# Nanobody mutations at the interface with an FBA_2 domain-containing protein

The target is an FBA_2 domain-containing protein from Caenorhabditis tropicalis.

Target sequence: MEKVTIYASTLDRHEIDYDFIKNFKVLVIEGVTELTIPIIQNLQNQIVHFQLYLNDFLQNPDFIVLIKNWVAKSKPIGSCFTFLCFEDESGLITILNRVRDQIEGAVAGDKCVNIPMSNSTVLKVSYEECTEIKSLIKMTVVPL

Starting nanobody, numbered sequentially along the chain: EVQLVESGGGLVQAGGSLRLSCVASGITVRLSLLAWYRQPPGNERDWVATIFKDKIRYADSVKGRFTVSRDNAKNTLYLQMNSLEPEDTATYYCWDDFTDIWGQGTLVTVSS

Folding the sequences together gives this model.
């Protein structure tokens, strides 16, 4: 299974060759500039790792829109987006509380929020503290 | 070429203040996740503080005494150190997360 890494120094949605990158199971996006919701929502890869700090996106209502789109599209098991962020645990909990509060049917768990997608699948939104600097927010479709 | 150059270290009495500077080239300070670390003599490097955009985090040992700031026009990161204690004696380094580049360090000695 192929993986591709692209650098997001000045990415624009019109500059991305979506037909090329969609052929890879795993996409890694690196860089120093922010991505916008139109770019993130157009990514069709099964697994996407955003290796840049997306604090503004994670706190934006567009993160809720992304979650709702995954539920509406019934994204398959194994779909996974990971987002780096610079937050302490209280900031991570605040992000997850917004997901819980704004997504109907969402159920809080240990460091996560579970959103029913079907009788057999759940969208799990979780956080992980990796280092004193680096934290992750993950969106993962898993079986019940 | 990415370079980080620290300055402003020196000898200071306990209770005193110093401001450290880290001048960057090859990266844009405004867009970067940057941190201060310190290495006490004979010990490992300890995290001090990190800045990214409008967010700053501090180690518990320096909260309320140290302040991080930056000057985007000068492409420079600062560490204002107040109420210094002998335990703050260390070589202070700035670090860029994306490039994993360290400065050469600036020595701070706090005498009792």
């Amino acid at each position: 299974m192929e993986k591709v890494t692209i650098y997001a120094s000045t990415l624009d949605r019109h500059e991305i060759d979506y037909d090329f990158i969609k052929n890879f199971k795993v996409l890694v996006i690196e860089g120093v500039t922010e991505l916008t919701i139109p770019i993130i929502q157009n990514l069709q890869n099964q697994i996407v790792h955003f290796q840049l700090y997306l604090n503004d996106f994670l706190q934006n209502p567009d993160f809720i829109v992304l979650i709702k789109n995954w539920v509406a599209k019934s994204k398959p098991i194994g779909s996974c987006f990971t987002f780096l962020c610079f937050e302490d645990e209280s900031g991570l909990i605040t992000i997850l509380n917004r997901v819980r509060d704004q997504i109907e049917g969402a159920v809080a768990g240990d460091k996560c929020v579970n959103i029913p997608m079907s009788n057999s699948t759940v969208l799990k939104v979780s956080y992980e503290e990796c280092t004193e600097i680096k934290s992750l927010i993950k969106m993962t479709v898993v079986p019940l | 070429e990415v370079q980080l150059v620290e300055s402003g270290g020196g000898l200071v009495q306990a209770g005193g203040s110093l401001r450290l500077s880290c001048v960057a080239s090859g990266i844009t300070v405004r867009l970067s996740l940057l941190a201060w670390y310190r290495q006490p003599p004979g010990n490992e490097r300890d995290w001090v503080a990190t800045i990214f955009k409008d967010k700053i985090r501090y180690a518990d040992s320096v909260k309320g005494r140290f302040t991080v700031s930056r000057d985007n026009a000068k492409n420079t990161l600062y560490l204002q150190m107040n109420s210094l204690e002998p335990e703050d004696t260390a070589t202070y380094y700035c670090w860029d997360d994306f490039t994993d580049i360290w400065g050469q360090g600036t020595l701070v000695t706090v005498s009792s």

All structures and binding effects described here are computed predictions, not measurements.

## Contacts with target V32, Y53 and their neighbours

Round 1 combines L31I in the nanobody's CDR1 with F98Y in CDR3. L31 only grazes target V32, while F98 rests against target Y7, G31 and V32. Following these mutations, the target is predicted to be bound better than by the starting design, and the variant becomes the current lead. Both new residues keep the old contacts, and binder F52 gains one with target N55. A subtly better fit is plausible, but neither mutation can be credited alone.

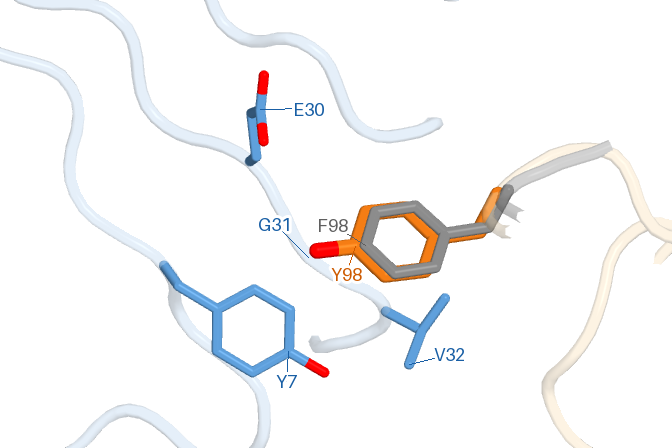
F98Y beside target Y7, E30, G31 and V32, with the old side chain in gray, the new one in orange and target residues in blue. In every panel, a dashed line is a polar contact in that particular model; some don't hold up in repeat predictions, and the text doesn't count them.

Round 2 introduces L33S and K53R. Binder L33 lies against target Y53, F86 and I133, and binder K53 forms salt bridges with target E34 and D56. In the model, this mutant should bind far less avidly than the current lead. Arginine preserves both salt bridges, but serine reaches only target Y53, and binder R57 loses target D88. The likelier cause is a small polar residue replacing leucine in a hydrophobic cluster.

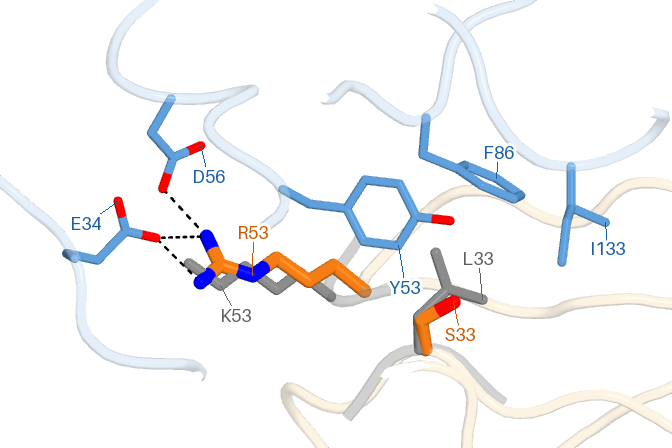
L33S and K53R with target E34, Y53, D56, F86 and I133.

Round 3 pairs T50I in CDR2 with Y98R. T50 contacts target F86 and I133, and Y98 contacts target Y7, G31 and V32. The pair is expected to improve binding, and both mutations are carried forward. Each position keeps its partners, R98 adds a hydrogen bond to target Y7, and binder R57 leaves target D88. Isoleucine probably suits two nonpolar neighbours better than threonine does, although this round cannot separate the mutations.

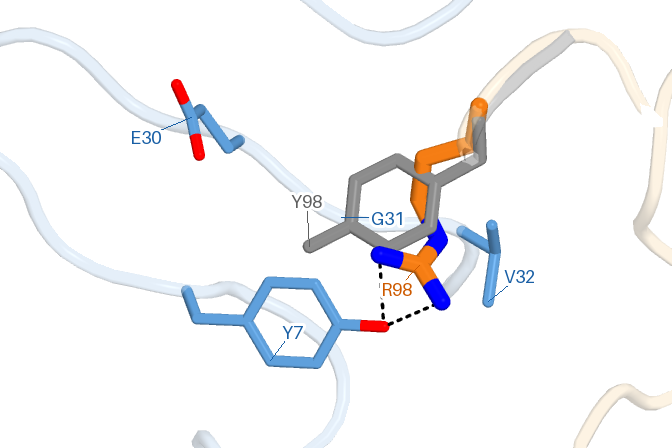
Y98R beside target Y7, E30, G31 and V32.

## The hydrophobic patch at target Y53, F86 and I133

Round 4 tests L33I with F52N. Both original residues touch target Y53 and F86, with L33 also meeting target I133 and F52 meeting target N55. The screen predicts much weaker binding than for the current lead. The variant cannot be placed reliably, so its contacts are unknown. Losing the aromatic ring, branching the side chain nearer the backbone at position 33, or both may disrupt the packing.

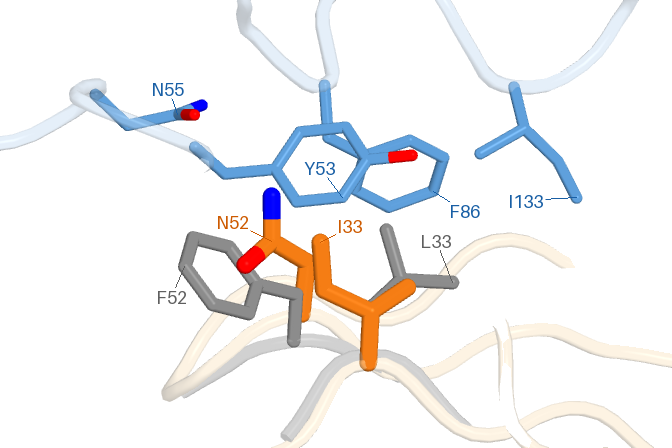
L33I and F52N, laid onto the earlier design's pose, with target Y53, N55, F86 and I133.

Round 5 makes I50M and F52T. I50 sits against target F86 and I133, and F52 against target Y53, N55 and F86. Following these mutations, the target is predicted to be bound far worse than by the current lead. Again no dependable binding geometry emerges. Threonine cannot cover the surface that a phenyl ring does, but methionine may also contribute.

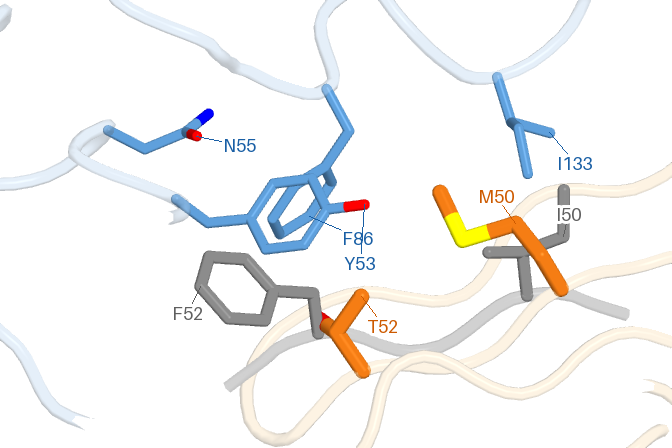
I50M and F52T with target Y53, N55, F86 and I133.

## The target loop from G31 to E34

Round 6 combines I31N and R98T. In the current lead, I31 contacts target V32 and E34, while R98 touches target Y7, G31 and V32 and hydrogen-bonds to that tyrosine. The modelled mutant should bind less avidly than the current lead. N31 merely brushes target T33, and T98 has no persistent partner. These short polar side chains seem unable to cover the loop.

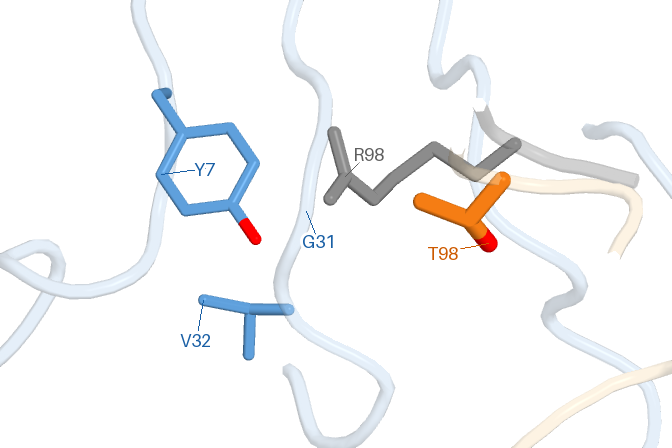
R98T beside target Y7, G31 and V32.

Round 7 introduces T28I, at a position with no stable target contact, and I31L, which replaces the isoleucine lying on target V32 and E34. The combination is expected to weaken binding. I28 remains unengaged, and L31 makes only marginal contact with target V32. This suggests that the shape of isoleucine matters at position 31, though an indirect effect of T28I is possible.

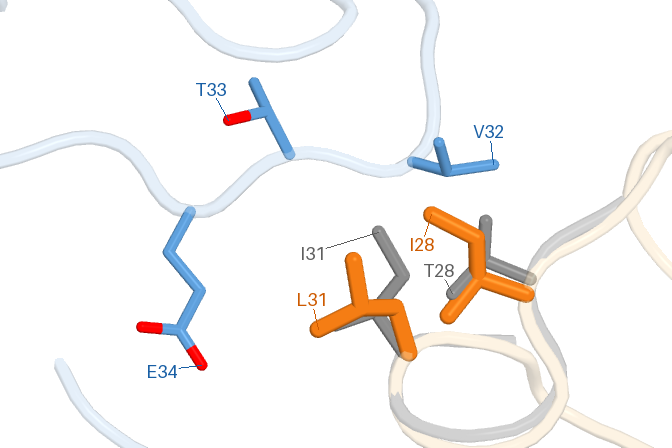
T28I and I31L with target V32, T33 and E34.

## CDR2 against target F86, E132 and I133

Round 8 tests I50M alone, replacing the isoleucine that meets target F86 and I133. The screen predicts a large loss of binding. Methionine keeps both partners, and binder D97 gains a salt bridge to target K134, but binder L33 loses target I133 and binder F52 loses target N55. The longer, flexible side chain appears to unsettle the surrounding packing. I50M could therefore account for the result of round 5 without F52T.

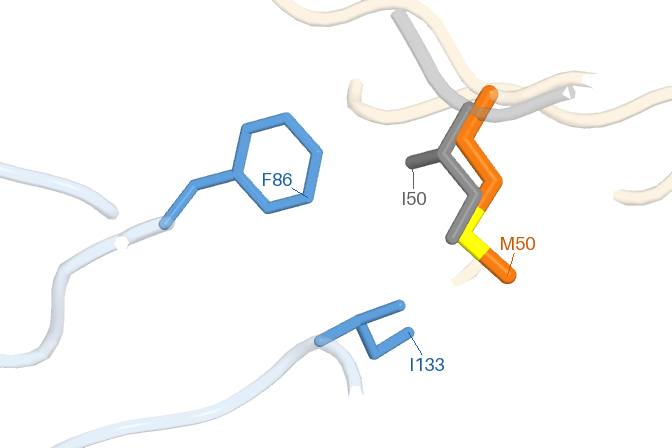
I50M beside target F86 and I133.

Round 9 pairs R30I with R57T. R30 forms a salt bridge with target E34, while R57 lies on target F86 and hydrogen-bonds to the backbone of target E132. Following these mutations, the target is predicted to be bound far worse than by the current lead. The model finds no trustworthy arrangement for the complex. Removing two positive charges from a binder facing an acidic site is a plausible cause.

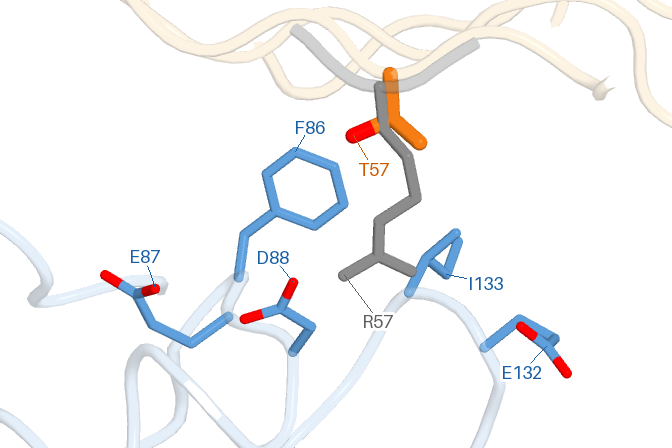
R57T with target F86, E87, D88, E132 and I133.

Round 10 applies the reversions I31L and I50T. I31 touches target V32 and E34, and I50 touches target F86 and I133. By computation, the mutant should bind less avidly than the current lead. T50 keeps its partners, but L31 only skims target V32. Binder R57 regains target D88, whereas binder F52 loses target N55 and binder R98 loses its packing against target Y7 and G31. One or both isoleucines may thus help seat the wider interface.

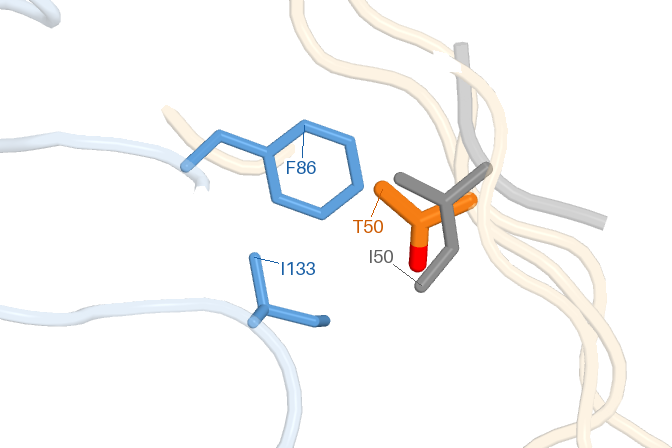
I50T beside target F86 and I133.

Round 11 makes only R57H, replacing the arginine that links target F86 to the backbone of target E132. The mutation is expected to weaken binding greatly, and the variant has no reliable docked position. Histidine is shorter and mostly neutral, so it probably supplies neither the reach nor the charge of arginine. Loss of R57 may likewise suffice to explain round 9.

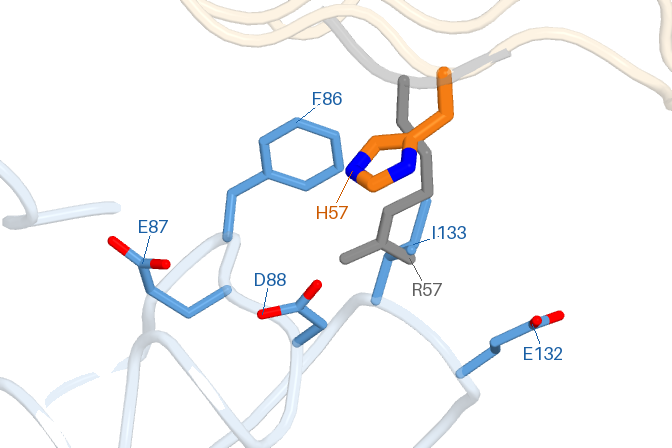
R57H with target F86, E87, D88, E132 and I133.

## CDR3 against target Y7, G31 and V32

Round 12 combines R30G and R98F. R30 pairs with target E34, and R98 covers target Y7, G31 and V32, with a hydrogen bond to the first. The screen predicts roughly unchanged binding, and the current lead is retained. G30 makes no lasting contact, while F98 rests on target Y7, E30, G31 and V32. Either the lost polar interactions matter little, or the ring's packing offsets them.

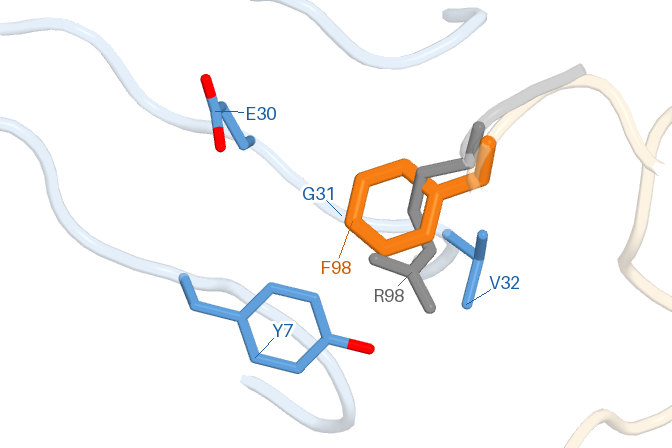
R98F beside target Y7, E30, G31 and V32.

Round 13 tests R98Y alone, replacing the same arginine at target Y7, G31 and V32. Following this mutation, the target is predicted to be bound better, and the variant becomes the current lead. Y98 contacts only target G31 and V32, so the contacts do not explain the gain. This design differs from the round 1 design only by T50I, which points to that mutation as the source of the improvement in round 3.

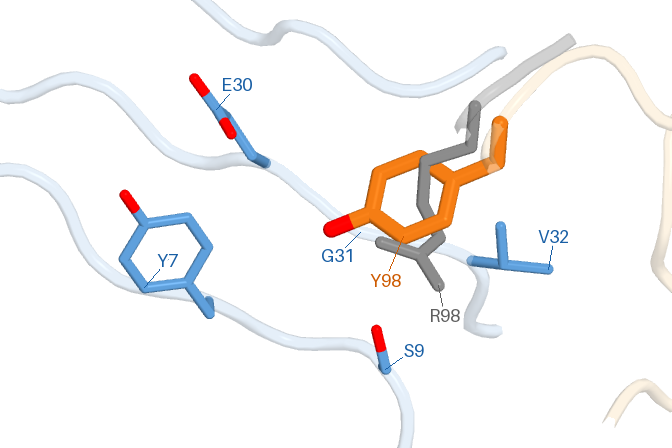
R98Y with target Y7, S9, E30, G31 and V32.

Round 14 makes Y98V, changing the tyrosine that lies over target G31 and V32. The modelled mutant should bind far less avidly than the current lead. Valine retains only target V32. Together with round 6, this suggests that position 98 needs a large side chain to span the loop, and that hydrophobicity alone is insufficient.

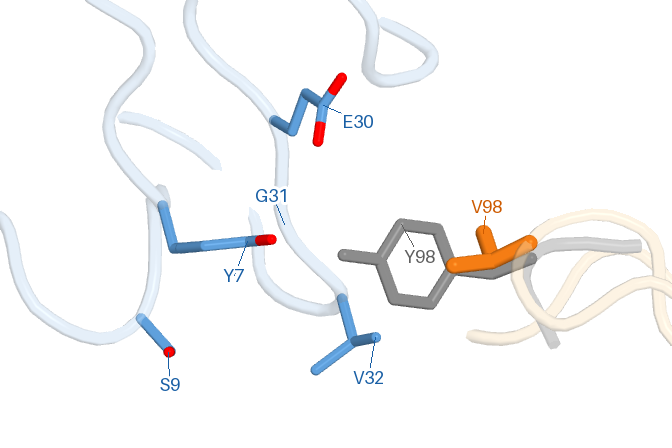
Y98V with target Y7, S9, E30, G31 and V32.

## Target F86 and the surrounding acidic residues

Round 15 introduces K55G in CDR2. The lysine lies along target F86 and E87 and forms a salt bridge with the latter. K55G is expected to weaken binding sharply, and no well-defined complex is obtained. Glycine removes both charge and packing surface and may also loosen the loop, any of which could be responsible.

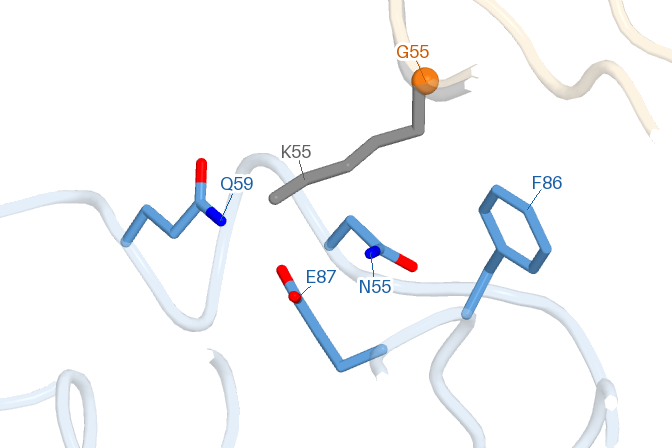
K55G with target N55, Q59, F86 and E87.

Round 16 pairs L33I with F52Y. L33 meets target Y53, F86 and I133, and F52 meets target Y53, N55 and F86. The screen predicts much weaker binding, with a placement too uncertain to assign contacts. Both mutations are conservative, which suggests a tight steric fit. Because L33I also appears in round 4, it could explain both results, and the effect of the added hydroxyl remains unresolved.

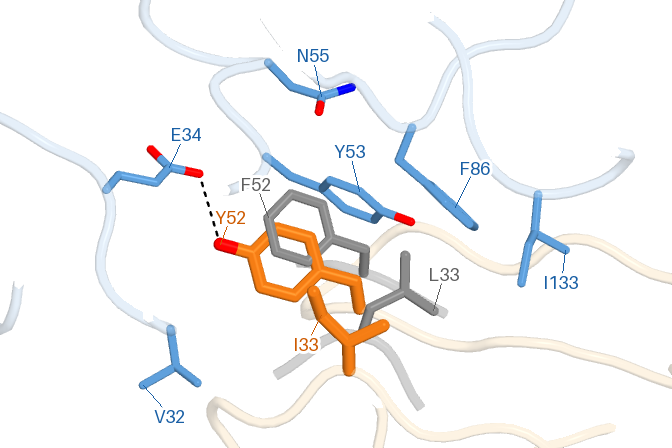
L33I and F52Y with target V32, E34, Y53, N55, F86 and I133.

Round 17 combines K55R with W95Y in CDR3. K55 touches target F86 and pairs with target E87, while W95 rests on target I133. Following these mutations, the target is predicted to be bound far worse than by the current lead. Yet R55 keeps target F86 and the salt bridge, and adds packing with target N55, a salt bridge to target D56 and a hydrogen bond to target Q59. Y95 still touches target I133, and binder Y37 and I50 both gain target E132. The contacts do not explain the loss, although the smaller ring or the cost of burying polar groups might.

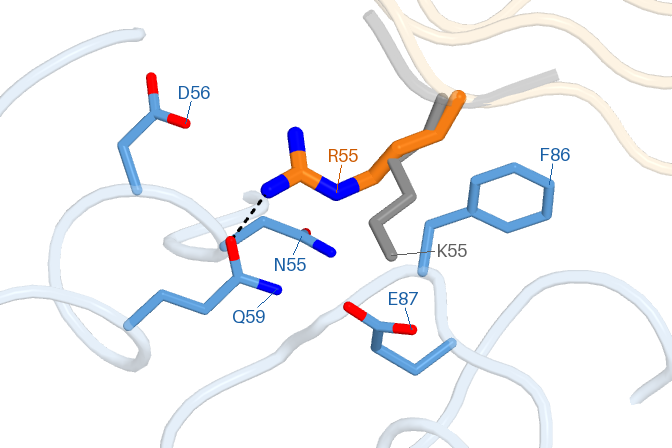
K55R with target N55, D56, Q59, F86 and E87.

Round 18 tests I31T, at the CDR1 position that contacts target V32 and E34. In the model, the mutant should bind less avidly than the current lead. Threonine makes only a glancing contact with target V32. It branches as isoleucine does but is smaller and polar, so nonpolar bulk appears to matter alongside shape.

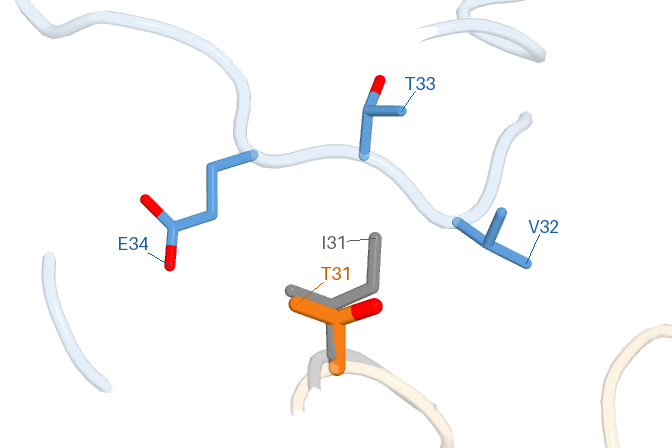
I31T beside target V32, T33 and E34.

## The interface as a whole

The best design is that of round 13, which carries L31I, T50I and F98Y. It is predicted to bind far better than the starting nanobody, and its interface is modelled with confidence.

Final sequence: EVQLVESGGGLVQAGGSLRLSCVASGITVRISLLAWYRQPPGNERDWVAIIFKDKIRYADSVKGRFTVSRDNAKNTLYLQMNSLEPEDTATYYCWDDYTDIWGQGTLVTVSS

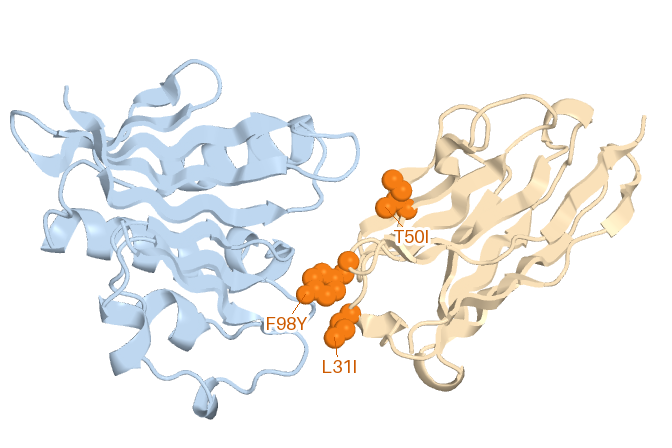
The final complex, with the target in pale blue, the binder in pale orange and the side chains changed by L31I, T50I and F98Y as orange spheres.

The predictions favor a closely fitted hydrophobic centre, in which binder L33, I50, F52 and W95 cover target Y53, F86 and I133, and binder D97 hydrogen-bonds to target Y53. Isoleucine is preferred to threonine or methionine at position 50. L33, F52 and W95 are best retained, although each is changed only alongside another mutation.

Around this centre, the predictions favor long, positively charged side chains, most clearly K55 against target E87 and R57 reaching the backbone of target E132. Binder K53 and R30 pair with target D56 and E34 respectively, but their importance is less certain. At the loop around target V32, the preferred residues are isoleucine at position 31 and a large side chain, ideally tyrosine, at position 98.

The predictions argue against small side chains at positions 31 and 98, against shortening K55 or R57, and against assuming that a similar residue will fit the centre. Additional polar contacts do not by themselves signal stronger predicted binding.